# Reading an Antibody Interface on a Viral Peptidyl-tRNA Hydrolase

The target is a peptidyl-tRNA hydrolase from an unclassified member of the Klosneuvirinae, and the binder is an antibody Fv with a heavy chain (HC) and a light chain (LC), each numbered sequentially from its first residue.

Target sequence: METKKEDNIVMYIILNSDLSMTKGKCVSQACHVVQLITEKILRSGYESDHIPEEYIIYKKWSLCPTKIVLKATTEQLIRLSKMDGASEMIDDGQTQVHPDSLTCVGFAPSNKLYDIMKDFKLL

Starting binder: VH: QVQLVQSGAEVKKPGASVKVSCKASGYTFTNSNIHWVRQAPGQGLEWMGTIRPKSGNTNYAQKFQGRVSMTRDTSTSTVYMELSSLRYEDTAVYYCARENVYYFGDGFYIANRYLDYWGQGTLVTVSS VL: QSVLTQPASVSGSPGQSITISCTGTSSDVEEYLKVSWYQQHPGKAPKLMIYEVSKRASGVSSRFSGSKSGNTASLTISGLQAEDEADYYCFSHENPTTYVFGGGTKLTVL

Co-folded model of the target and the binder:
């Protein structure tokens, strides 16, 4: 199957499958990450003398704003968090056994992440 | 604006402990992670650990586990780093540095992962 | 444990461009490395130059740029000037709570 780059602009959101998060908590983590990603991209567009590449990709994505929500083990999520463009959500220890638990990683809209993300399961 | 002001230079003997302070001003103290980084003479930067002022939570580099203790006093916007059982190789300049964080109202945060403001450094000399 | 490898030294003449590399080591293949870069002049505290791989900190000259390819991040300084002579460090987290500096690169301006 041949997939066009522009046709595969996706916002990926990956939740930690090793944590016992309620459905509401999972949803709130995804919402926080989307809010942060969006605010950062929009700010970069108005704070710059030229339009950043990430803003251009965001505009293309916003015409059909696909999000895919996946799950990953803690070890996998830590690796994802080291990637450029990763936004990390961390629990301050109020609801987890271990403080500073990595709960969620989200990425700005991109057509370059499929080969990495294809091996993770849907939430 | 944002400032991190550290305590003055110290001279200690091997086996003693040292406690360095770092007073923050110009921002909301609890919206940060404070990192401690040291630099031995002629050497590179070495990450020692973090403290999060909001919770008091700490995370230390493995090399310093058991010898380092980081604390904070939110009423004075001050963090402290204490290094015990000092050795000659602990002679270094010790820096505090700020990592700004974004808190949501439900106890979750996003860390920025970079150190935007640094203290002036505190020279600790270990000599007999 | 993660290691960030930098060359010990680089040099260039005024007006030239130079590049300082920062290569992560890992037991697994990683296609991206997220780093920040710090400049340190002798006797001074480090100063943030680049964050999130390629974004310049406030007040940093456009002569400084960051990029990456695979597991290698790069700091490029164009139009080299005498005041650029300093030590340069890359920095990244290993996991949500621990961090590592590269070994540092001494830049000499000839």
């Amino acid at each position: 199957m041949e997939t066009k780059k522009e046709d595969n602009i996706v916002m990926y959101i990956i939740l930690n499958s090793d944590l016992s998060m309620t459905k509401g908590k999972c949803v709130s983590q995804a919402c926080h990450v989307v809010q942060l990603i969006t605010e950062k991209i929009l700010r970069s567009g108005y704070e710059s003398d030229h339009i950043p590449e990430e803003y251009i990709i965001y505009k293309k994505w916003s015409l059909c704003p696909t999000k895919i929500v996946l799950k990953a083990t803690t070890e996998q999520l830590i690796r994802l968090s080291k990637m450029d463009g990763a936004s990390e959500m961390i629990d301050d220890g109020q609801t987890q056994v271990h403080p500073d638990s990595l709960t969620c990683v989200g990425f700005a809209p991109s057509n370059k992440l499929y080969d990495i993300m294809k091996d993770f399961k849907l939430l | 604006q944002v400032q991190l002001v550290q305590s003055g230079a110290e001279v200690k003997k091997p086996g003693a402990s040292v406690k360095v302070s770092c007073k923050a001003s110009g921002y909301t103290f609890t919206n940060s992670n404070i990192h401690w980084v040291r630099q031995a003479p002629g050497q590179g930067l070495e990450w020692m650990g973090t403290i999060r002022p909001k919770s008091g939570n700490t995370n230390y580099a493995q090399k310093f586990q058991g010898r380092v203790s980081m604390t904070r006093d939110t009423s004075t916007s001050t963090v402290y780093m204490e290094l015990s059982s000092l050795r000659y190789e602990d002679t270094a300049v010790y820096y505090c540095a700020r990592e700004n964080v974004y808190y949501f109202g439900d106890g979750f945060y996003i860390a920025n992962r970079y150190l935007d403001y640094w203290g002036q450094g505190t020279l600790v000399t270990v000599s007999s | 444990q993660s290691v960030l490898t930098q060359p010990a030294s680089v040099s260039g003449s005024p007006g030239q461009s130079i590049t300082i590399s920062c290569t992560g080591t890992s037991s697994d293949v990683e296609e991206y490395l997220k780093v920040s870069w710090y400049q340190q002049h002798p006797g001074k505290a480090p100063k943030l130059m680049i964050y999130e791989v390629s974004k310049r900190a406030s007040g940093v000259s456009s002569r400084f740029s960051g990029s990456k390819s695979g597991n290698t991040a790069s700091l490029t300084i164009s139009g080299l000037q005498a005041e650029d002579e300093a030590d340069y460090y890359c920095f990244s987290h290993e996991n949500p709570t621990t961090y590592v500096f590269g070994g540092g690169t001494k830049l000499t301006v000839l």

Structures and outcomes alike are computed by a prediction model that scores the interface; nothing here is measured.

## The middle of HC CDR3, and LC CDR1

What happens to predicted binding if we go with HC G107Y? The starting design is the current lead, and its G107, in CDR3, has no side chain to offer. It joins the target's D92 backbone to backbone.

Nothing really; predicted binding is roughly unchanged, and the lead stays as it is. Y107 gives up that backbone hydrogen bond. In return it lies against the target's Q29, M89, I90, D91 and T103 and hydrogen-bonds to T95. Nearby, HC D106 loses its contacts with H32. The likely reading is an even trade, with new side-chain contacts paying for lost polar ones.

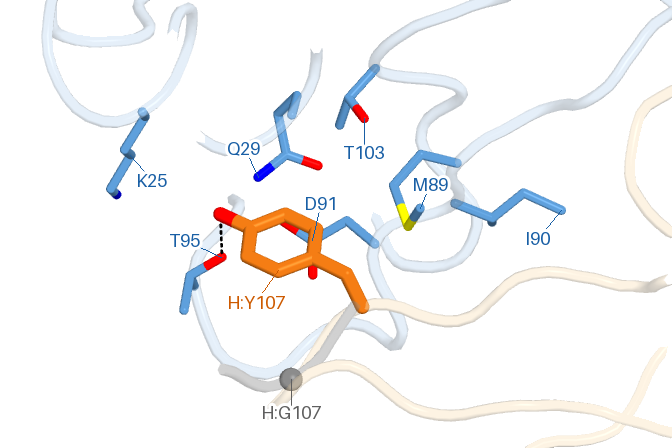
Close-up of HC G107Y with the old side chain in gray, the new one in orange, and target residues K25, Q29, M89, I90, D91, T95 and T103 in blue. Dashes in these pictures mark polar contacts in a single prediction; some don't hold up in repeat predictions, and the text doesn't count them.

Is this binder improved by HC G107A/LC K34F? G107 is the residue we just met. K34, in LC CDR1, shares a backbone-to-backbone hydrogen bond with the target's K82 and makes another to the backbone of A86.

It appears not; binding is predicted to worsen, and neither mutation is kept. A107 holds on to the D92 backbone bond and also touches Q94. F34 rests against K82 but makes neither of K34's hydrogen bonds. Losing those polar links may be the cost, though the two mutations came together and the blame can't be assigned for certain.

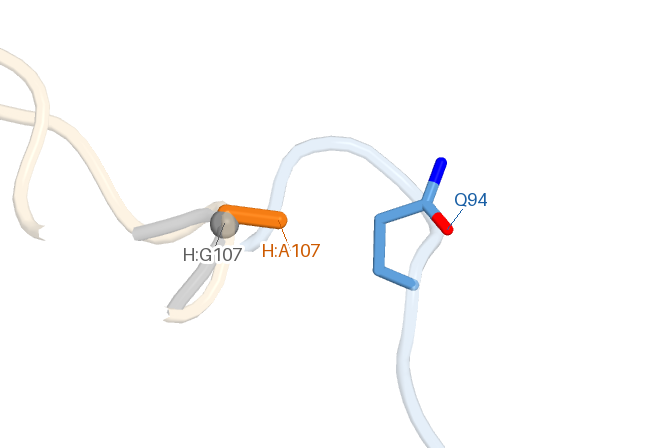
Close-up of HC G107A with target residue Q94.

## HC CDR2 and the acidic residues D92 and D100

What would you expect HC N57R to do to the strength of binding, if anything? N57 sits in CDR2, where it rests against the target's P99, with the acidic D100 close by.

Probably nothing, the model predicts, so the lead is unchanged. R57 does form a salt bridge with D100, as opposite charges should. But HC Y109 loses its own hydrogen bond to D100, so the new contact may largely replace an old one.

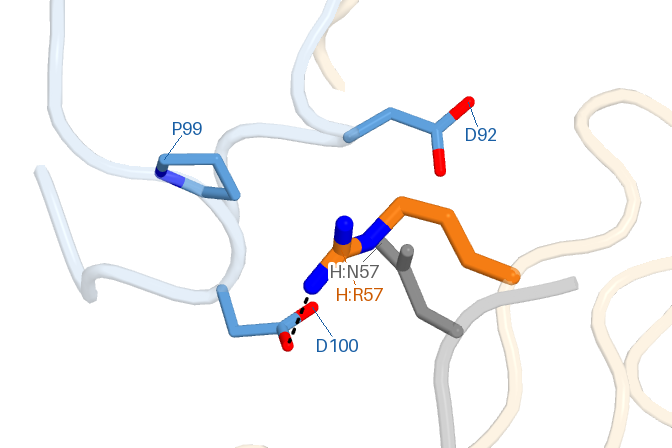
Close-up of HC N57R with target residues D92, P99 and D100.

Is the HC Y109I variant an improvement over the current lead? Y109, in CDR3, pairs backbone to backbone with the target's I90. Its side chain lies against I90 and D92 and hydrogen-bonds to D100.

No, it's predicted to be on par, and the lead stands. I109 keeps the backbone pairing and the contact with I90, while the contacts with D92 and D100 disappear. Perhaps the backbone link, which either residue can make, matters more here than the tyrosine side chain.

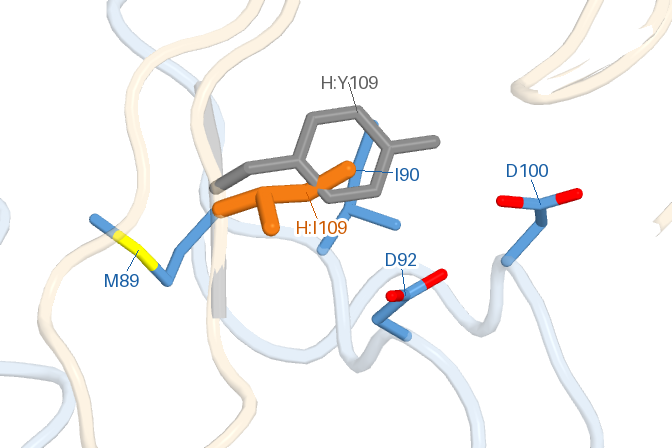
Close-up of HC Y109I with target residues M89, I90, D92 and D100.

Could HC R52Y give the target a stronger partner than the current lead? R52, in CDR2, forms salt bridges with both D92 and D100, so the mutation removes a positive charge that faces two negative ones.

Yes, a stronger partner, by prediction, and R52Y becomes part of the lead. Y52 lies against D100 without any salt bridge. Around it, HC S55 now touches D92, N57 hydrogen-bonds to D100, and A111 pairs backbone to backbone with E88. These neighboring contacts may make up for the lost charge pairs, but the contacts alone don't fully explain a gain.

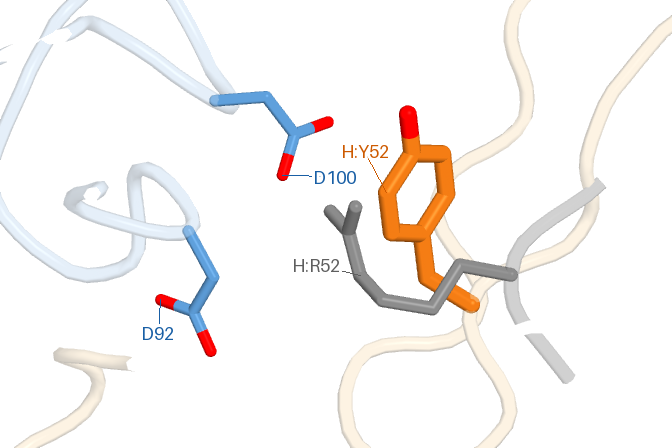
Close-up of HC R52Y with target residues D92 and D100.

## HC CDR3, from the strand to the helix

What happens to predicted binding if we go with HC A111R? A111 is a small CDR3 residue whose backbone pairs with that of the target's E88.

Binding gets much weaker, according to the model, and the mutation is dropped. R111 leans on I90, and no salt bridge with E88 appears, despite the opposite charges. The backbone pairing is gone, and so are the contacts of S55 and N57 with D92 and D100. A likely reason is size: a long side chain where a small one sat seems to disturb the surrounding contacts.

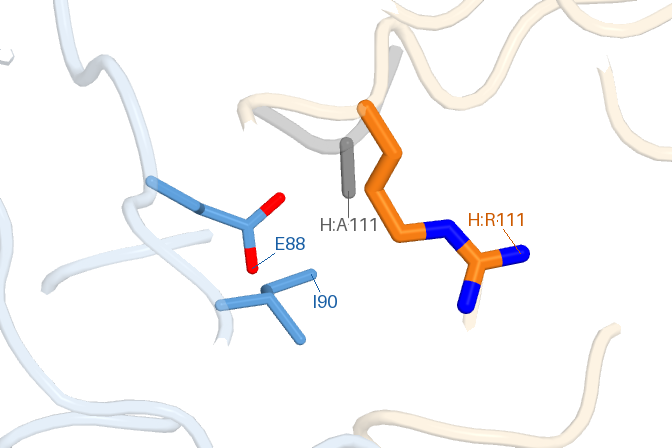
Close-up of HC A111R with target residues E88 and I90.

Is this binder improved by HC F104H? F104, also in CDR3, lies against the target's H32 and M89.

It appears not; binding is predicted to worsen, and F104 stays. H104 touches the same two residues, so the list of partners barely tells the story. Histidine is smaller and more polar than phenylalanine, which probably makes it a poorer match for greasy M89. A salt bridge between LC K68 and D84 is lost as well.

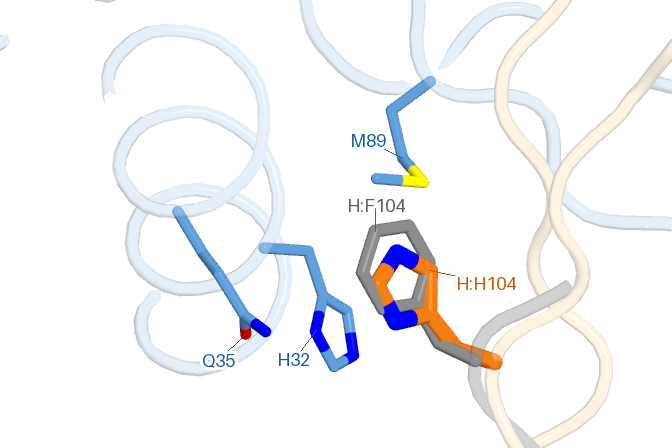
Close-up of HC F104H with target residues H32, Q35 and M89.

## LC CDR2 beside D84

What would you expect LC V53L to do to the strength of binding, if anything? V53, in CDR2, makes only marginal contact with the target's D84.

Probably nothing, on the model's reckoning, and the lead is not altered. L53 reaches D84 more fully, but the salt bridge from LC K68 to that same residue goes, along with a contact between HC F108 and T103. An acidic residue has little to gain from a slightly larger greasy neighbor, which may be why the change goes unrewarded.

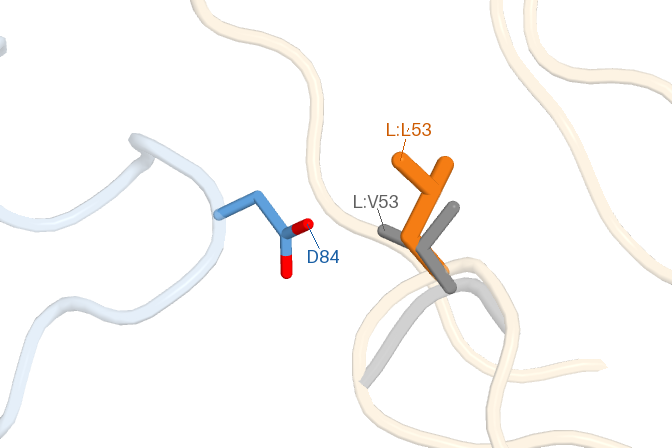
Close-up of LC V53L with target residue D84.

## The heavy-chain loops together, and LC CDR3

Is the HC N57I/F108S variant an improvement over the current lead? In this lead, N57 hydrogen-bonds to D100 and to the backbone of D92. F108, in CDR3, spreads over the target's Q29, M89, D91 and T103.

No, it's a large step backward in the prediction, and both mutations are discarded. I57 touches only P99. S108 hydrogen-bonds to Q29 and D91 and keeps M89, but it no longer reaches T103. The pair puts a greasy side chain near acids and a small polar one where a broad aromatic ring had been, a plausible double mismatch. Which half costs more can't be told.

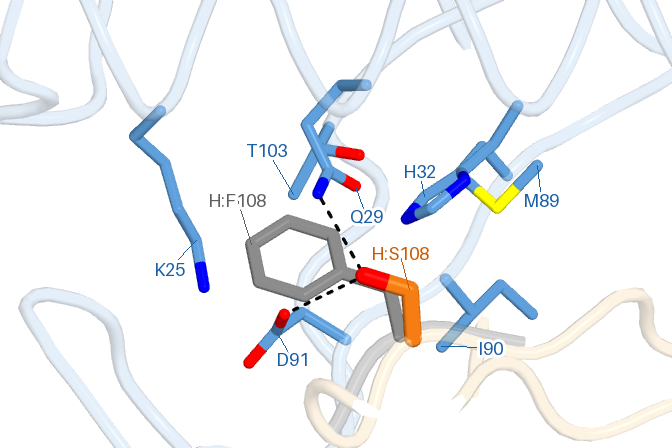
Close-up of HC F108S with target residues K25, Q29, H32, M89, I90, D91 and T103.

Could HC I110W/LC H93F give the target a stronger partner than the current lead? I110, in HC CDR3, touches the target's L36 and M89. H93, in LC CDR3, lies against K82.

Yes, a stronger partner, the model predicts, and both mutations join the lead. W110 keeps L36 and exchanges M89 for E88, while F93 covers S81 as well as K82. Some contacts with E88 are lost, including a salt bridge from LC K34. Larger aromatic surfaces may outweigh that loss, but this variant doesn't separate the two mutations.

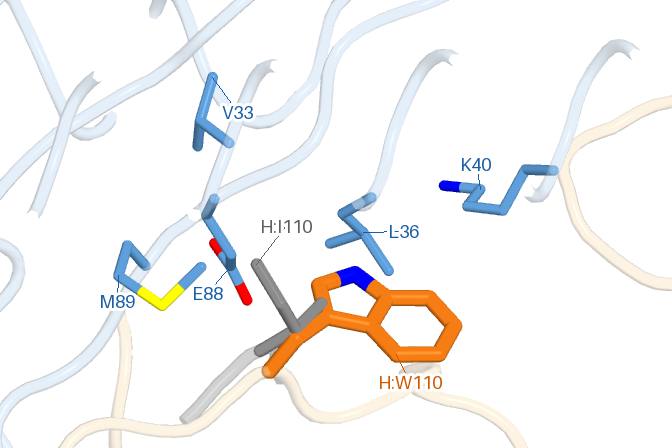
Close-up of HC I110W with target residues V33, L36, K40, E88 and M89.

What happens to predicted binding if we go with HC Y52V/W110F? Y52 lies against D100, and W110 against L36 and E88.

Nothing really; it's roughly unchanged, so the lead keeps Y52 and W110. V52 scarcely meets D100, while F110 touches both of tryptophan's partners. A smaller aromatic ring may serve well enough at 110, though one mutation could also be masking the other.

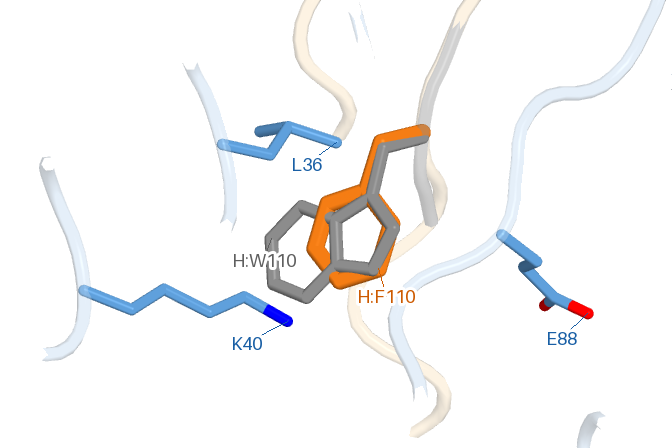
Close-up of HC W110F with target residues L36, K40 and E88.

Is this binder improved by LC E94V? E94 sits in CDR3, where its backbone hydrogen-bonds to the target's K82. The mutation takes away a negative charge near a positive one.

It appears so, by prediction, and V94 enters the lead. The backbone bond to K82 is still there, and no other contact is listed as changing. That shows why the swap can be tolerated, not why it helps; the contacts leave the gain unexplained.

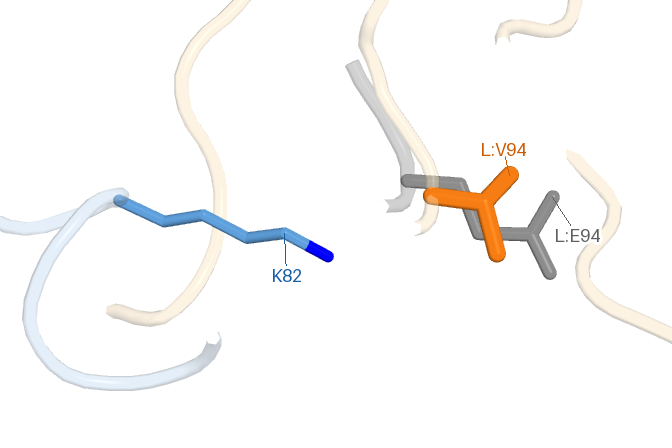
Close-up of LC E94V with target residue K82.

What would you expect HC S55T/F104V to do to the strength of binding, if anything? S55, in CDR2, touches D92, and F104 still lies against H32 and M89.

Probably weaken it, the model says, and the lead is kept. T55 and V104 touch the same target residues as before, yet hydrogen bonds from HC N59 to D100 and from D106 to H32 are lost. Valine is smaller than phenylalanine and may cover less of the target, but S55T could share the blame.

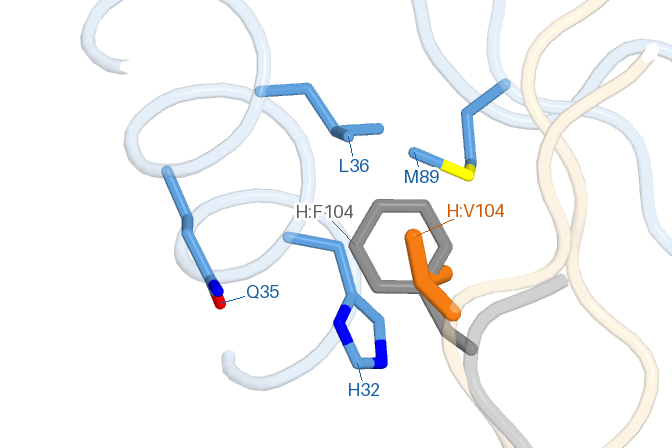
Close-up of HC F104V with target residues H32, Q35, L36 and M89.

Is the HC W110I variant an improvement over the current lead? W110 lies against L36 and E88, and this mutation restores the isoleucine of the starting design at that one position.

No, it's predicted to be a step backward, and W110 remains. I110 returns to L36 and M89, and the backbone pairing of A111 with E88 comes back, but HC F108 loses T103 and LC Y32 loses R79. Isoleucine is smaller and has no aromatic ring, which is probably what costs it. The result also suggests that tryptophan earned at least part of the earlier paired gain.

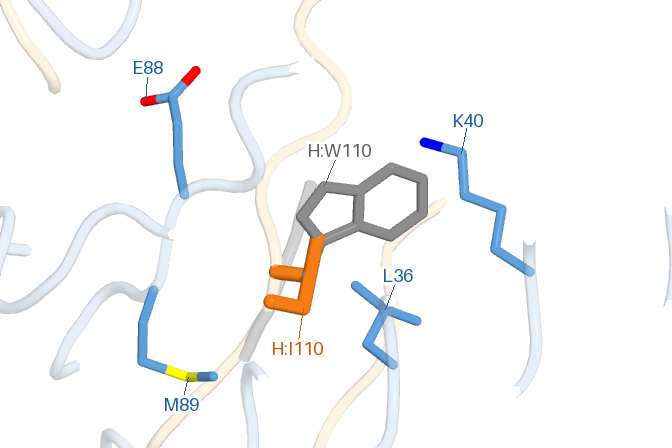
Close-up of HC W110I with target residues L36, K40, E88 and M89.

The last lead, then, is the best design overall. It carries HC R52Y and I110W with LC H93F and E94V, and its predicted binding is far better than the starting design's.

Final binder: VH: QVQLVQSGAEVKKPGASVKVSCKASGYTFTNSNIHWVRQAPGQGLEWMGTIYPKSGNTNYAQKFQGRVSMTRDTSTSTVYMELSSLRYEDTAVYYCARENVYYFGDGFYWANRYLDYWGQGTLVTVSS VL: QSVLTQPASVSGSPGQSITISCTGTSSDVEEYLKVSWYQQHPGKAPKLMIYEVSKRASGVSSRFSGSKSGNTASLTISGLQAEDEADYYCFSFVNPTTYVFGGGTKLTVL

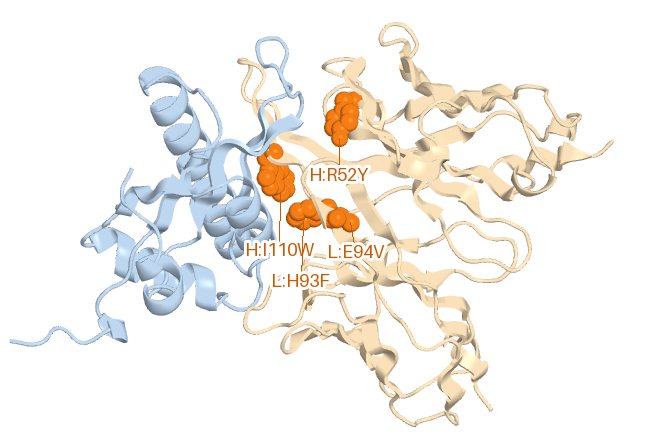
The whole final complex, with the target in pale blue, the binder in pale orange, and the side chains that differ from the start as orange spheres.

## What this target wants from a binder

The predictions favor a heavy chain that does most of the work. At HC 104, facing H32 and M89, they favor phenylalanine; histidine does worse, and so does valine, though valine came with a second mutation. At 110, beside L36 and E88, they favor a large aromatic side chain: tryptophan beats isoleucine, and phenylalanine seems to hold up.

Near D92 and D100, polar side chains look suitable at HC 57, where asparagine and arginine score alike. A positive charge at 52 isn't needed, and tyrosine is preferred to arginine. At 109, the backbone pairing with I90 survives a change of side chain at no clear cost.

On the light chain, valine is favored over glutamate at 94, for reasons the contacts don't show. Phenylalanine at 93 is promising but never tested alone, and position 53 seems indifferent to a little extra bulk.

What should be avoided? Above all, a long charged side chain at HC 111. It also looks unwise to combine a greasy residue at 57 with a small polar one at 108, or to give up LC K34's polar contacts, although both warnings rest on paired mutations.